# Minibinder variants against phosphoenolpyruvate--glycerone phosphotransferase

The target is a bacterial phosphoenolpyruvate--glycerone phosphotransferase.

Target sequence: MAFVGIVLISHSSHIAEGTKELIRQVMKEVPIETAGGTDEGEIGTSIEKINAAIEQANQGEGVLLFYDIGSAKMNAEMAIEITGRDDLKLIEAPIVEGSYVAAVEAGMEKNLDEVYQSVTRSFGKKQ

Starting binder: SEERRERRRWLEEPEEEQKRYLRRMIEKKEKRVERGENEEKLRKEIRNFRGGEELLESIYGLVM

The predicted pose of the binder on its target:
Amino acid sequence: MAFVGIVLISHSSHIAEGTKELIRQVMKEVPIETAGGTDEGEIGTSIEKINAAIEQANQGEGVLLFYDIGSAKMNAEMAIEITGRDDLKLIEAPIVEGSYVAAVEAGMEKNLDEVYQSVTRSFGKKQ
Amino acid sequence: SEERRERRRWLEEPEEEQKRYLRRMIEKKEKRVERGENEEKLRKEIRNFRGGEELLESIYGLVM
Repeated sequence: MAFVGIVLISHSSHIAEGTKELIRQVMKEVPIETAGGTDEGEIGTSIEKINAAIEQANQGEGVLLFYDIGSAKMNAEMAIEITGRDDLKLIEAPIVEGSYVAAVEAGMEKNLDEVYQSVTRSFGKKQ
Repeated sequence: SEERRERRRWLEEPEEEQKRYLRRMIEKKEKRVERGENEEKLRKEIRNFRGGEELLESIYGLVM
């Protein structure tokens, strides 16, 4: 069975892993991969880790990406552009609350667009 | 206004679906306990799912 994958991008590996742990309380089947910290394990992000997480989370149903702080967004956008794929979506929702909801939606076997729209409606930027 | 009520309905629909999904998972585990399966393990899982439902409600309470 294949699910929409989730990638958690954070300046701190502990934030990303802790968020995954929280989700695993109720969702064990949805692929969740983390990209936290630099390659050296320091505070920051790594495009290589993001790319690896995307590959590991992908089951053929697309991947949603979450990030913690603004500069992580730029690395996530660059990673997505480098792949050229159209089944990757960077979502503008808080990494903890948004990914939790996304994981439940993905576990309900919703597709990438459905999960993206549901989370975006719940957490999207207000005008 | 009508726009505000419609927007509120959109937010509540996904939350209700998610809550229903978690409740269904709880119910499946409760039926297994009722049949005498792995009671201790299943009760722990039921507590985890109930905690997860409460967290989901808290998340939506912060958004709304």

All structures here, and each change's effect on binding, are computed rather than measured.

## Round 1: E17R

Carrying E17R, the binder forms a predicted interaction with the target that roughly matches that of the starting design. E17, in the binder's first helix, rests on target M108, forming a salt bridge with target K110 while lying near the like-charged E105. Arginine reverses this, pairing with E105 but sitting close to K110. One attraction and one repulsion remain, which probably explains the tie. E17 stays.

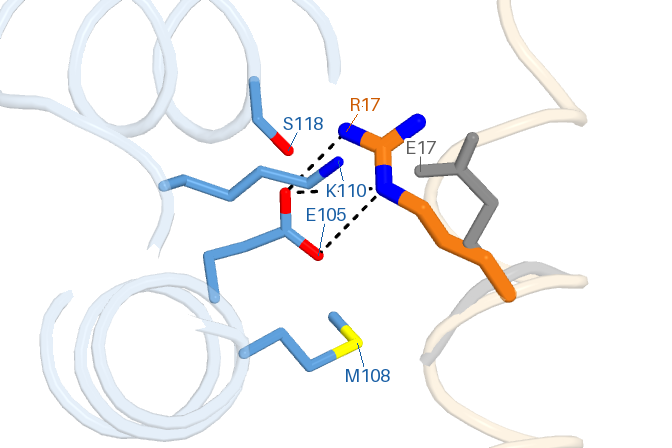
E17R beside target E105, M108 and K110, with the old side chain gray, the new one orange and target residues blue. In every panel, a dashed line is a polar contact in that particular model; some don't hold up in repeat predictions, and the text doesn't count them.

## Round 2: Q18K and V63L

Think of Q18K with V63L as an upgrade to predicted binding. In the first helix, lysine turns glutamine's hydrogen bond to target E105 into a salt bridge, and touches target V101 as well as V104. Near the end of the second helix, the longer leucine keeps target F123 and also reaches S122, although binder Y60 loses target V101. Either change could supply the gain, and both are carried forward.

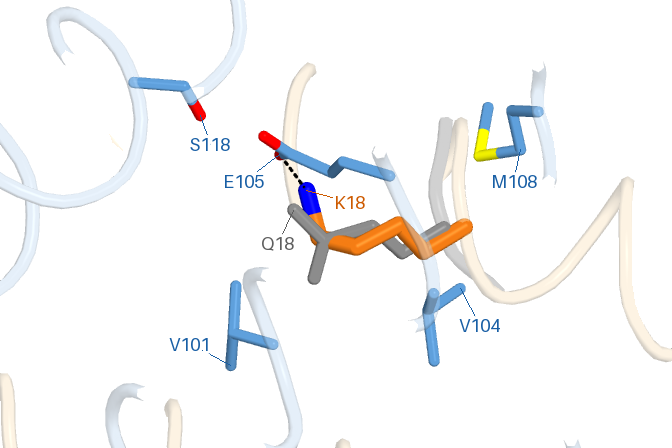
Q18K with target V101, V104 and E105.

## Round 3: Y21F, G52E and L55I

The binder takes Y21F, G52E and L55I together. What follows for predicted binding is severe impairment, and the variant cannot be reliably placed on the target. In the best design so far, binder Y21 touches target M108 and hydrogen-bonds to the G107 backbone. In the second helix, G52 makes a backbone hydrogen bond to target Y100, and L55 lies against target L22 and Y100. A charged side chain may fit poorly where glycine comes so close, but this round cannot separate the changes. None is kept.

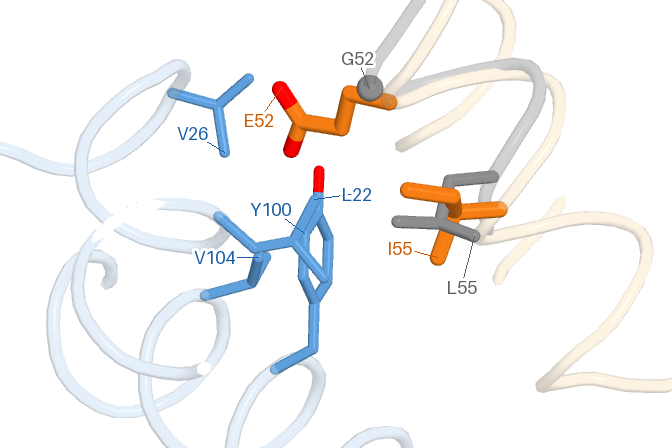
L55I and G52E among target L22, V26, Y100 and V104.

## Round 4: L11Q and L55A

The modeled complex suggests that L11Q with L55A loosens binding relative to the best design so far. Binder L11, in the first helix, leans on target S122, whereas glutamine finds no lasting partner. Alanine at 55 still touches target Y100 but falls short of target L22, and binder G52 loses its hydrogen bond. Reduced nonpolar contact plausibly outweighs a hydrogen bond gained between binder N48 and target Q25. Both leucines stay.

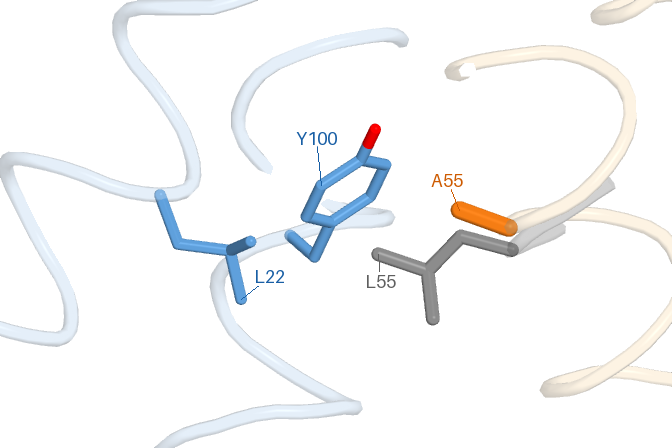
L55A next to target L22 and Y100.

## Round 5: F49L

With F49L, the binder is predicted to hold the target more strongly than the best design so far does. Either side chain at this second-helix position sits against target V26. The new contacts appear elsewhere: binder Y21 settles against target M27 and G107, and binder M25 also reaches M27. The smaller leucine may let the neighboring helix seat more closely on this nonpolar patch. F49L is carried forward.

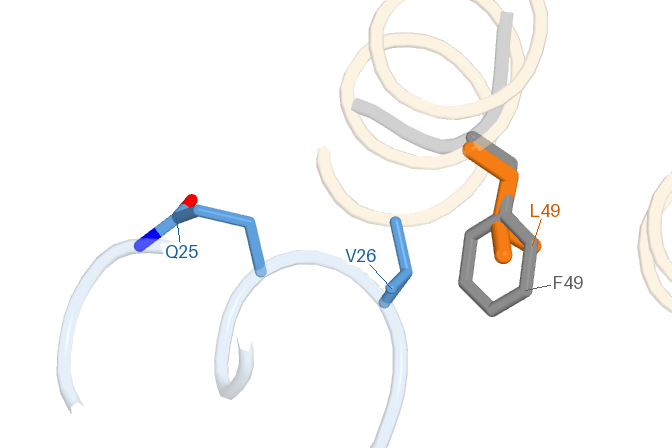
F49L beside target Q25 and V26.

## Round 6: Y21F

Think of Y21F as a neutral change for predicted binding. Removing the hydroxyl removes the hydrogen bond to the backbone of target G107, but the ring still covers target M27, G107 and M108. Binder N48 also loses its hydrogen bond to target Q25. The ring's packing seems to matter more than the hydroxyl, and the design is left as it was.

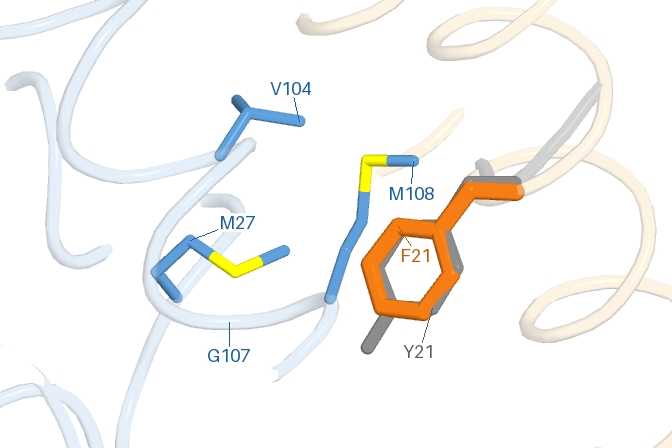
Y21F with target M27, G107 and M108.

## Round 7: R4G and L63Y

The binder is changed by R4G and L63Y, and the computed result is impaired binding. Position 4, early in the first helix, has no persistent target contact with either residue. Tyrosine at 63 keeps target F123 but trades S122 for K126. The bulky ring may fit less well than leucine, or glycine may destabilize the helix. Neither change is kept.

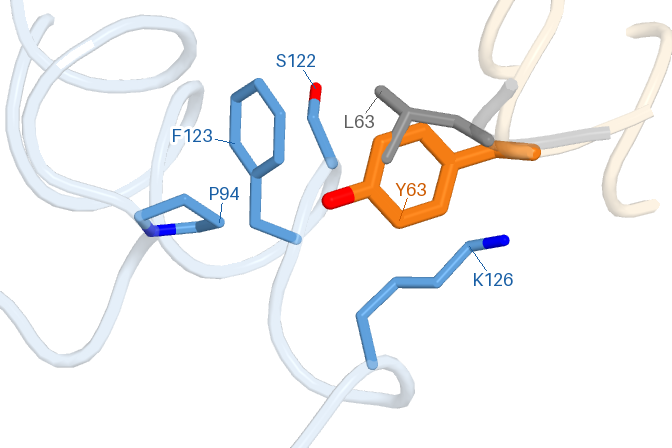
L63Y near target S122, F123 and K126.

## Round 8: L22A

Modeling suggests that binder L22A greatly loosens binding compared with the best design so far, leaving no dependable bound arrangement. This first-helix leucine only grazes target M27, so its direct contacts do not explain such a large loss. It may instead support the packing between the binder's helices, which alanine would be too small to do. The leucine stays.

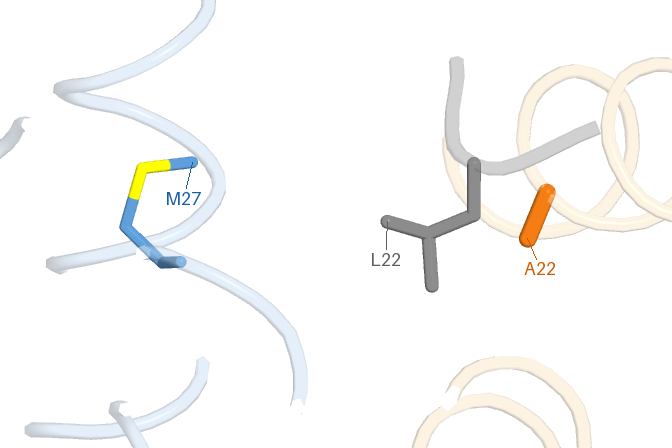
Binder L22A beside target M27.

## Round 9: R7N, W10Y and L49R

Carrying R7N, W10Y and L49R, the binder is expected to interact far more weakly than the best design so far, and its position on the target becomes uncertain. Before the changes, R7 in the first helix hydrogen-bonds to the backbone of target S122 and G124 and touches K126. Binder W10 rests on target R121, and L49 on target V26. Asparagine shortens the reach, tyrosine shrinks the ring, and arginine brings charge to a nonpolar contact. Any could contribute, and all are dropped.

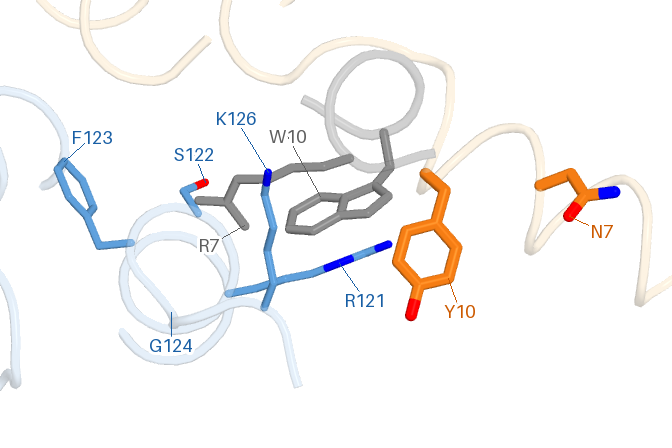
R7N and W10Y, laid onto the earlier design's pose, with target R121, S122, G124 and K126.

## Round 10: K18R and L63T

K18R with L63T amounts to a downgrade in predicted binding. Arginine keeps the salt bridge to target E105 and adds hydrogen bonds to target S118 and S122. Threonine keeps leucine's partners and adds a backbone hydrogen bond with target K126. Binder W10 and P14 gain contacts with target R121, but R7 and L11 lose theirs with target S122. Those losses may outweigh the gains, though the contacts give no clear answer. K18 and L63 stay.

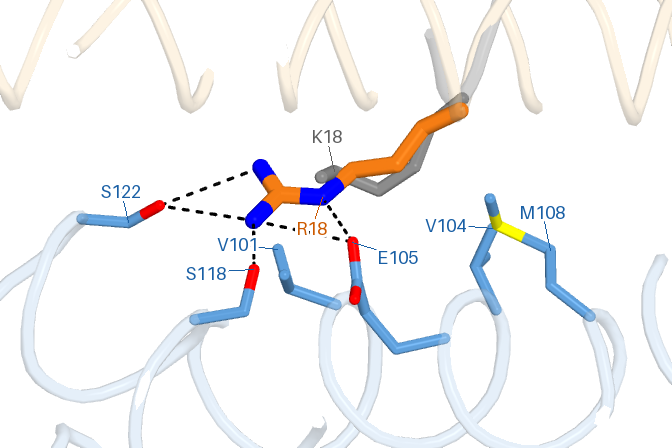
K18R among target V101, V104, E105, S118 and S122.

## Round 11: P14K, Y21F and L62S

The binder receives P14K, Y21F and L62S. What follows is a large enhancement of predicted binding. F21 keeps the ring contacts with target M27, G107 and M108, and was neutral alone in round 6. Position 62, late in the second helix, stays clear of the target, while K14 only comes near the like-charged target K110.

These contacts do not account for the gain. Replacing proline may let the first helix sit better, which would fit binder R7 gaining a hydrogen bond to the backbone of target R121, and W10 spreading onto target S118 and S122. No single change can be credited, and all three are carried forward.

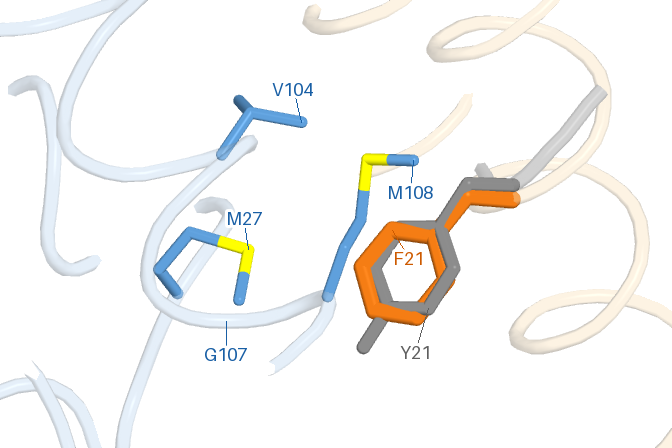
Y21F against target M27, V104, G107 and M108.

## Round 12: K18P, L55F and S58V

The modeled complex suggests that K18P, L55F and S58V together loosen binding versus the best design so far. Proline at 18 retains target V104 but gives up V101 and the E105 salt bridge, and binder E17, F21 and L22 lose contacts too. In the second helix, F55 keeps target L22 and Y100, and position 58 remains off the interface. Proline is the likeliest cause, since it removes a charge pair and tends to distort helices. None is kept.

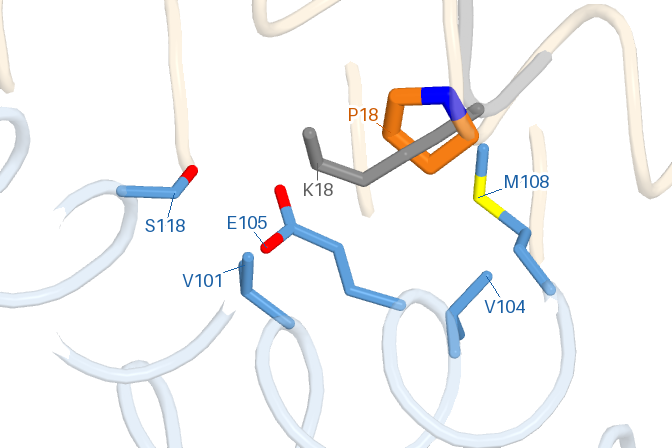
K18P facing target V101, V104 and E105.

## Round 13: G52K

Carrying G52K, the binder forms a much weaker predicted interaction than the best design so far. Lysine keeps the backbone hydrogen bond to target Y100, lies against that residue and hydrogen-bonds to the backbone of target L22. However, binder L22, E45 and N48 lose contacts with target V26, K28 and Q25, respectively. A long side chain here probably wedges the neighboring surfaces apart. G52 stays.

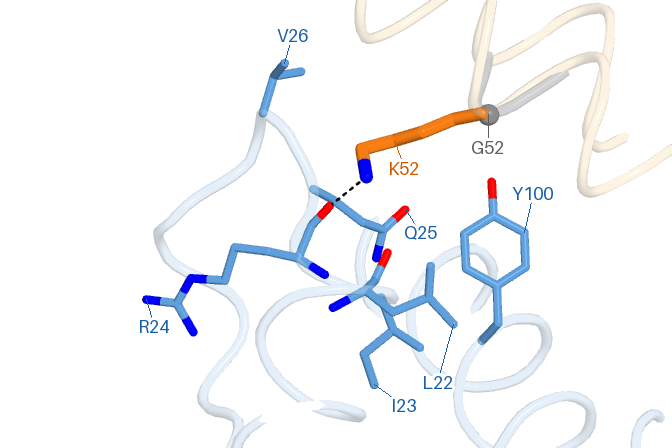
G52K with target L22, Q25, V26 and Y100.

## Round 14: E45W

Think of E45W as a major downgrade to predicted binding, with no trustworthy placement of the binder. E45, in the second helix, lies against K28 in a target loop. No salt bridge is modeled there, but a flexible, acidic side chain plausibly suits a lysine neighbor better than a bulky indole does. E45 stays.

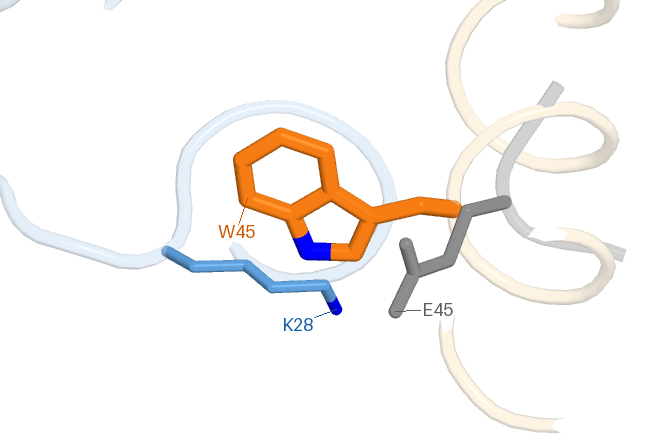
E45W, laid onto the earlier design's pose, beside target K28.

## Round 15: E17F and L63Y

The binder is changed by E17F and L63Y, and computed binding is heavily impaired. Phenylalanine at 17 keeps target M108 and escapes the repulsion from E105, but forfeits the K110 salt bridge. Unlike arginine in round 1, it offers no replacement charge pair. Tyrosine at 63 holds target F123 but loses S122. Both losses may contribute, and neither change is kept.

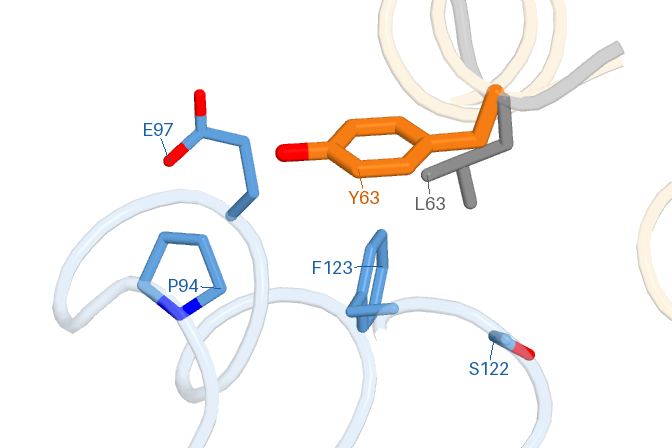
L63Y with target P94, E97, S122 and F123.

## Round 16: I59M

In the modeled complex, I59M loosens binding relative to the best design so far. I59, in the second helix, nestles among target E97, Y100, V101 and F123. Methionine keeps E97 and Y100 but lets go of V101 and F123. This hollow appears to suit the branched shape of isoleucine better than a slender, flexible chain. I59 stays.

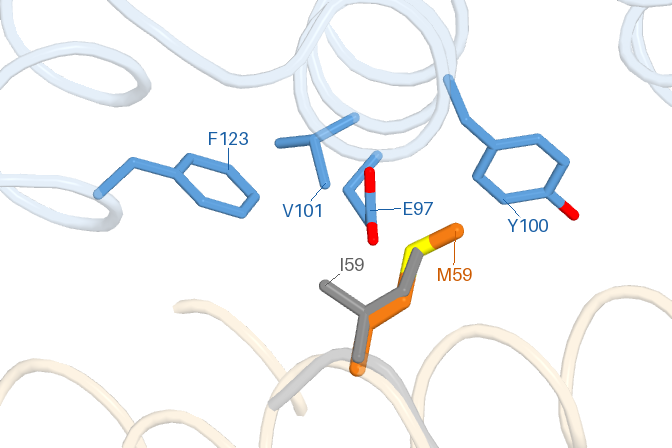
I59M among target E97, Y100, V101 and F123.

## Round 17: N48S

With N48S, the binder's predicted interaction is about level with that of the best design so far. Serine, like asparagine, touches and hydrogen-bonds to target Q25 from the second helix, so either small polar residue seems adequate. Binder L22 and E45 slip off target V26 and K28 at no evident cost, suggesting that those contacts alone do not explain rounds 13 and 14. N48 stays.

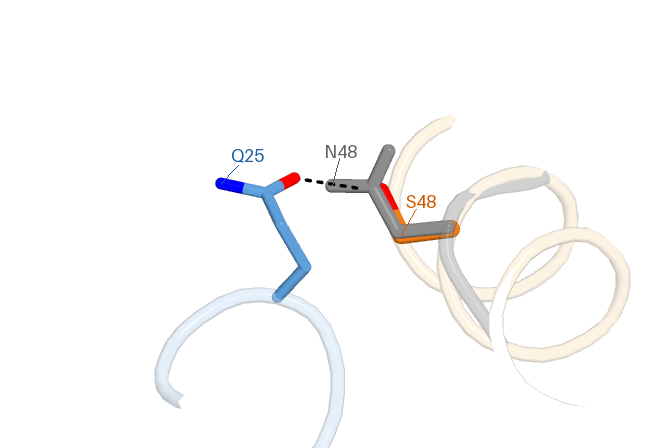
N48S next to target Q25.

## Round 18: F21G and L63Y

Think of F21G with L63Y as a downgrade to expected binding. Glycine removes the ring that covers target M27, G107 and M108, and tyrosine again loses target S122. New contacts from binder K18 and Y60 apparently fail to compensate. Every variant with L63Y fares worse, but each carries a second change, so its own cost is unknown. Both changes are dropped.

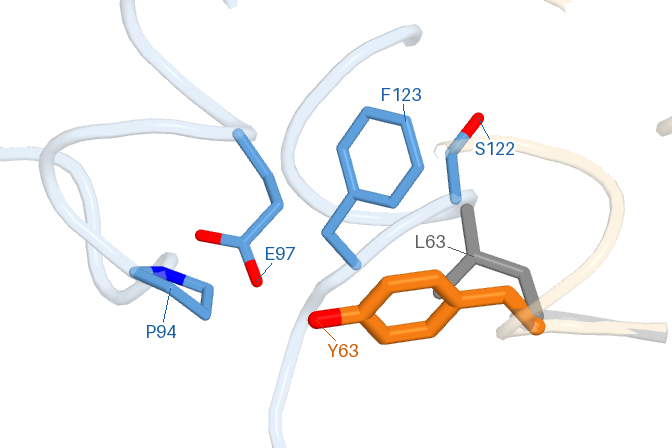
L63Y beside target E97, S122 and F123.

## Round 19: L55F

The binder is changed by L55F alone, with essentially no net effect on predicted binding. Phenylalanine meets target L22 and Y100 as leucine does. Binder Y60 gains target V101, while binder L22 leaves target V26 and N48 and G52 lose their hydrogen bonds. The site seems to accept either large nonpolar residue, which points further toward K18P in round 12. L55 stays.

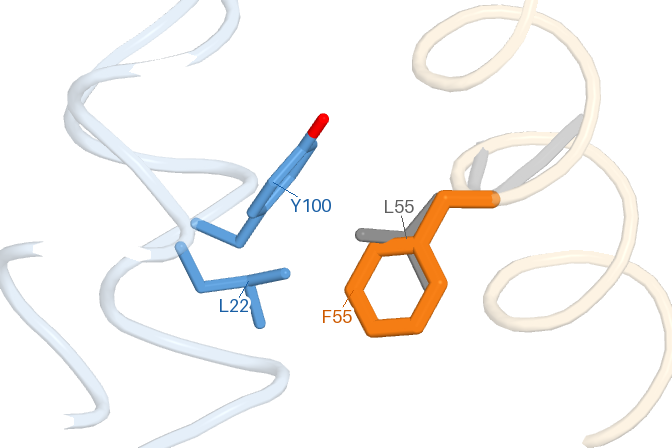
L55F against target L22 and Y100.

## The best design overall

The round 11 design ranks highest, with far better predicted binding than the start and a confidently modeled interface. It carries P14K, Q18K, Y21F, F49L, L62S and V63L.

Final sequence: SEERRERRRWLEEKEEEKKRFLRRMIEKKEKRVERGENEEKLRKEIRNLRGGEELLESIYGSLM

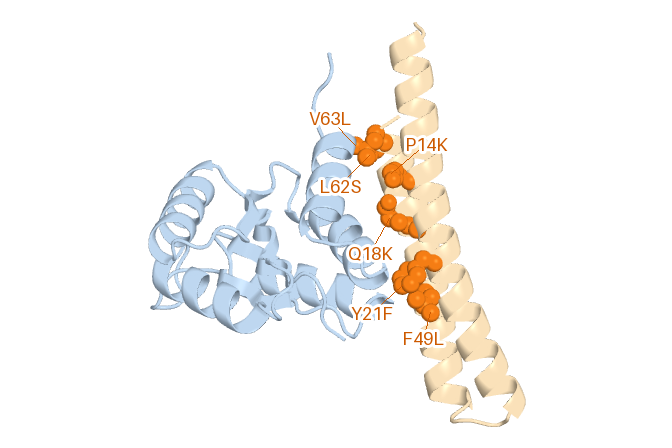
The whole final complex, with the target pale blue, the binder pale orange and side chains that differ from the start as orange spheres.

## What this target wants from a binder

On the binder's second helix, the predictions favor a closely fitted nonpolar face: leucine at 49 against target V26, glycine at 52 and leucine at 56 beside target Y100, leucine or phenylalanine at 55, and isoleucine at 59 reaching target V101 and F123. Leucine is favored at 63, though only tested alongside other changes. At the polar edge, they favor glutamate at 45 and asparagine or serine at 48.

On the first helix, they favor an aromatic ring at 21 over target M27 and M108, leucine at 22, lysine at 18 pairing with target E105, and glutamate or arginine at 17. Binder R7, W10 and L11 hold the region around target R121 and S122. Lysine at 14 and serine at 62 are favored as part of a combined change.

The predictions argue most clearly against a long side chain at 52, a bulky ring at 45, alanine at 22 and methionine at 59. Combined changes also caution against proline at 18, charge at 49, tyrosine at 63 and very small residues at 21 or 55. Extra hydrogen bonds do not ensure better predicted binding when neighboring contacts are lost along the way.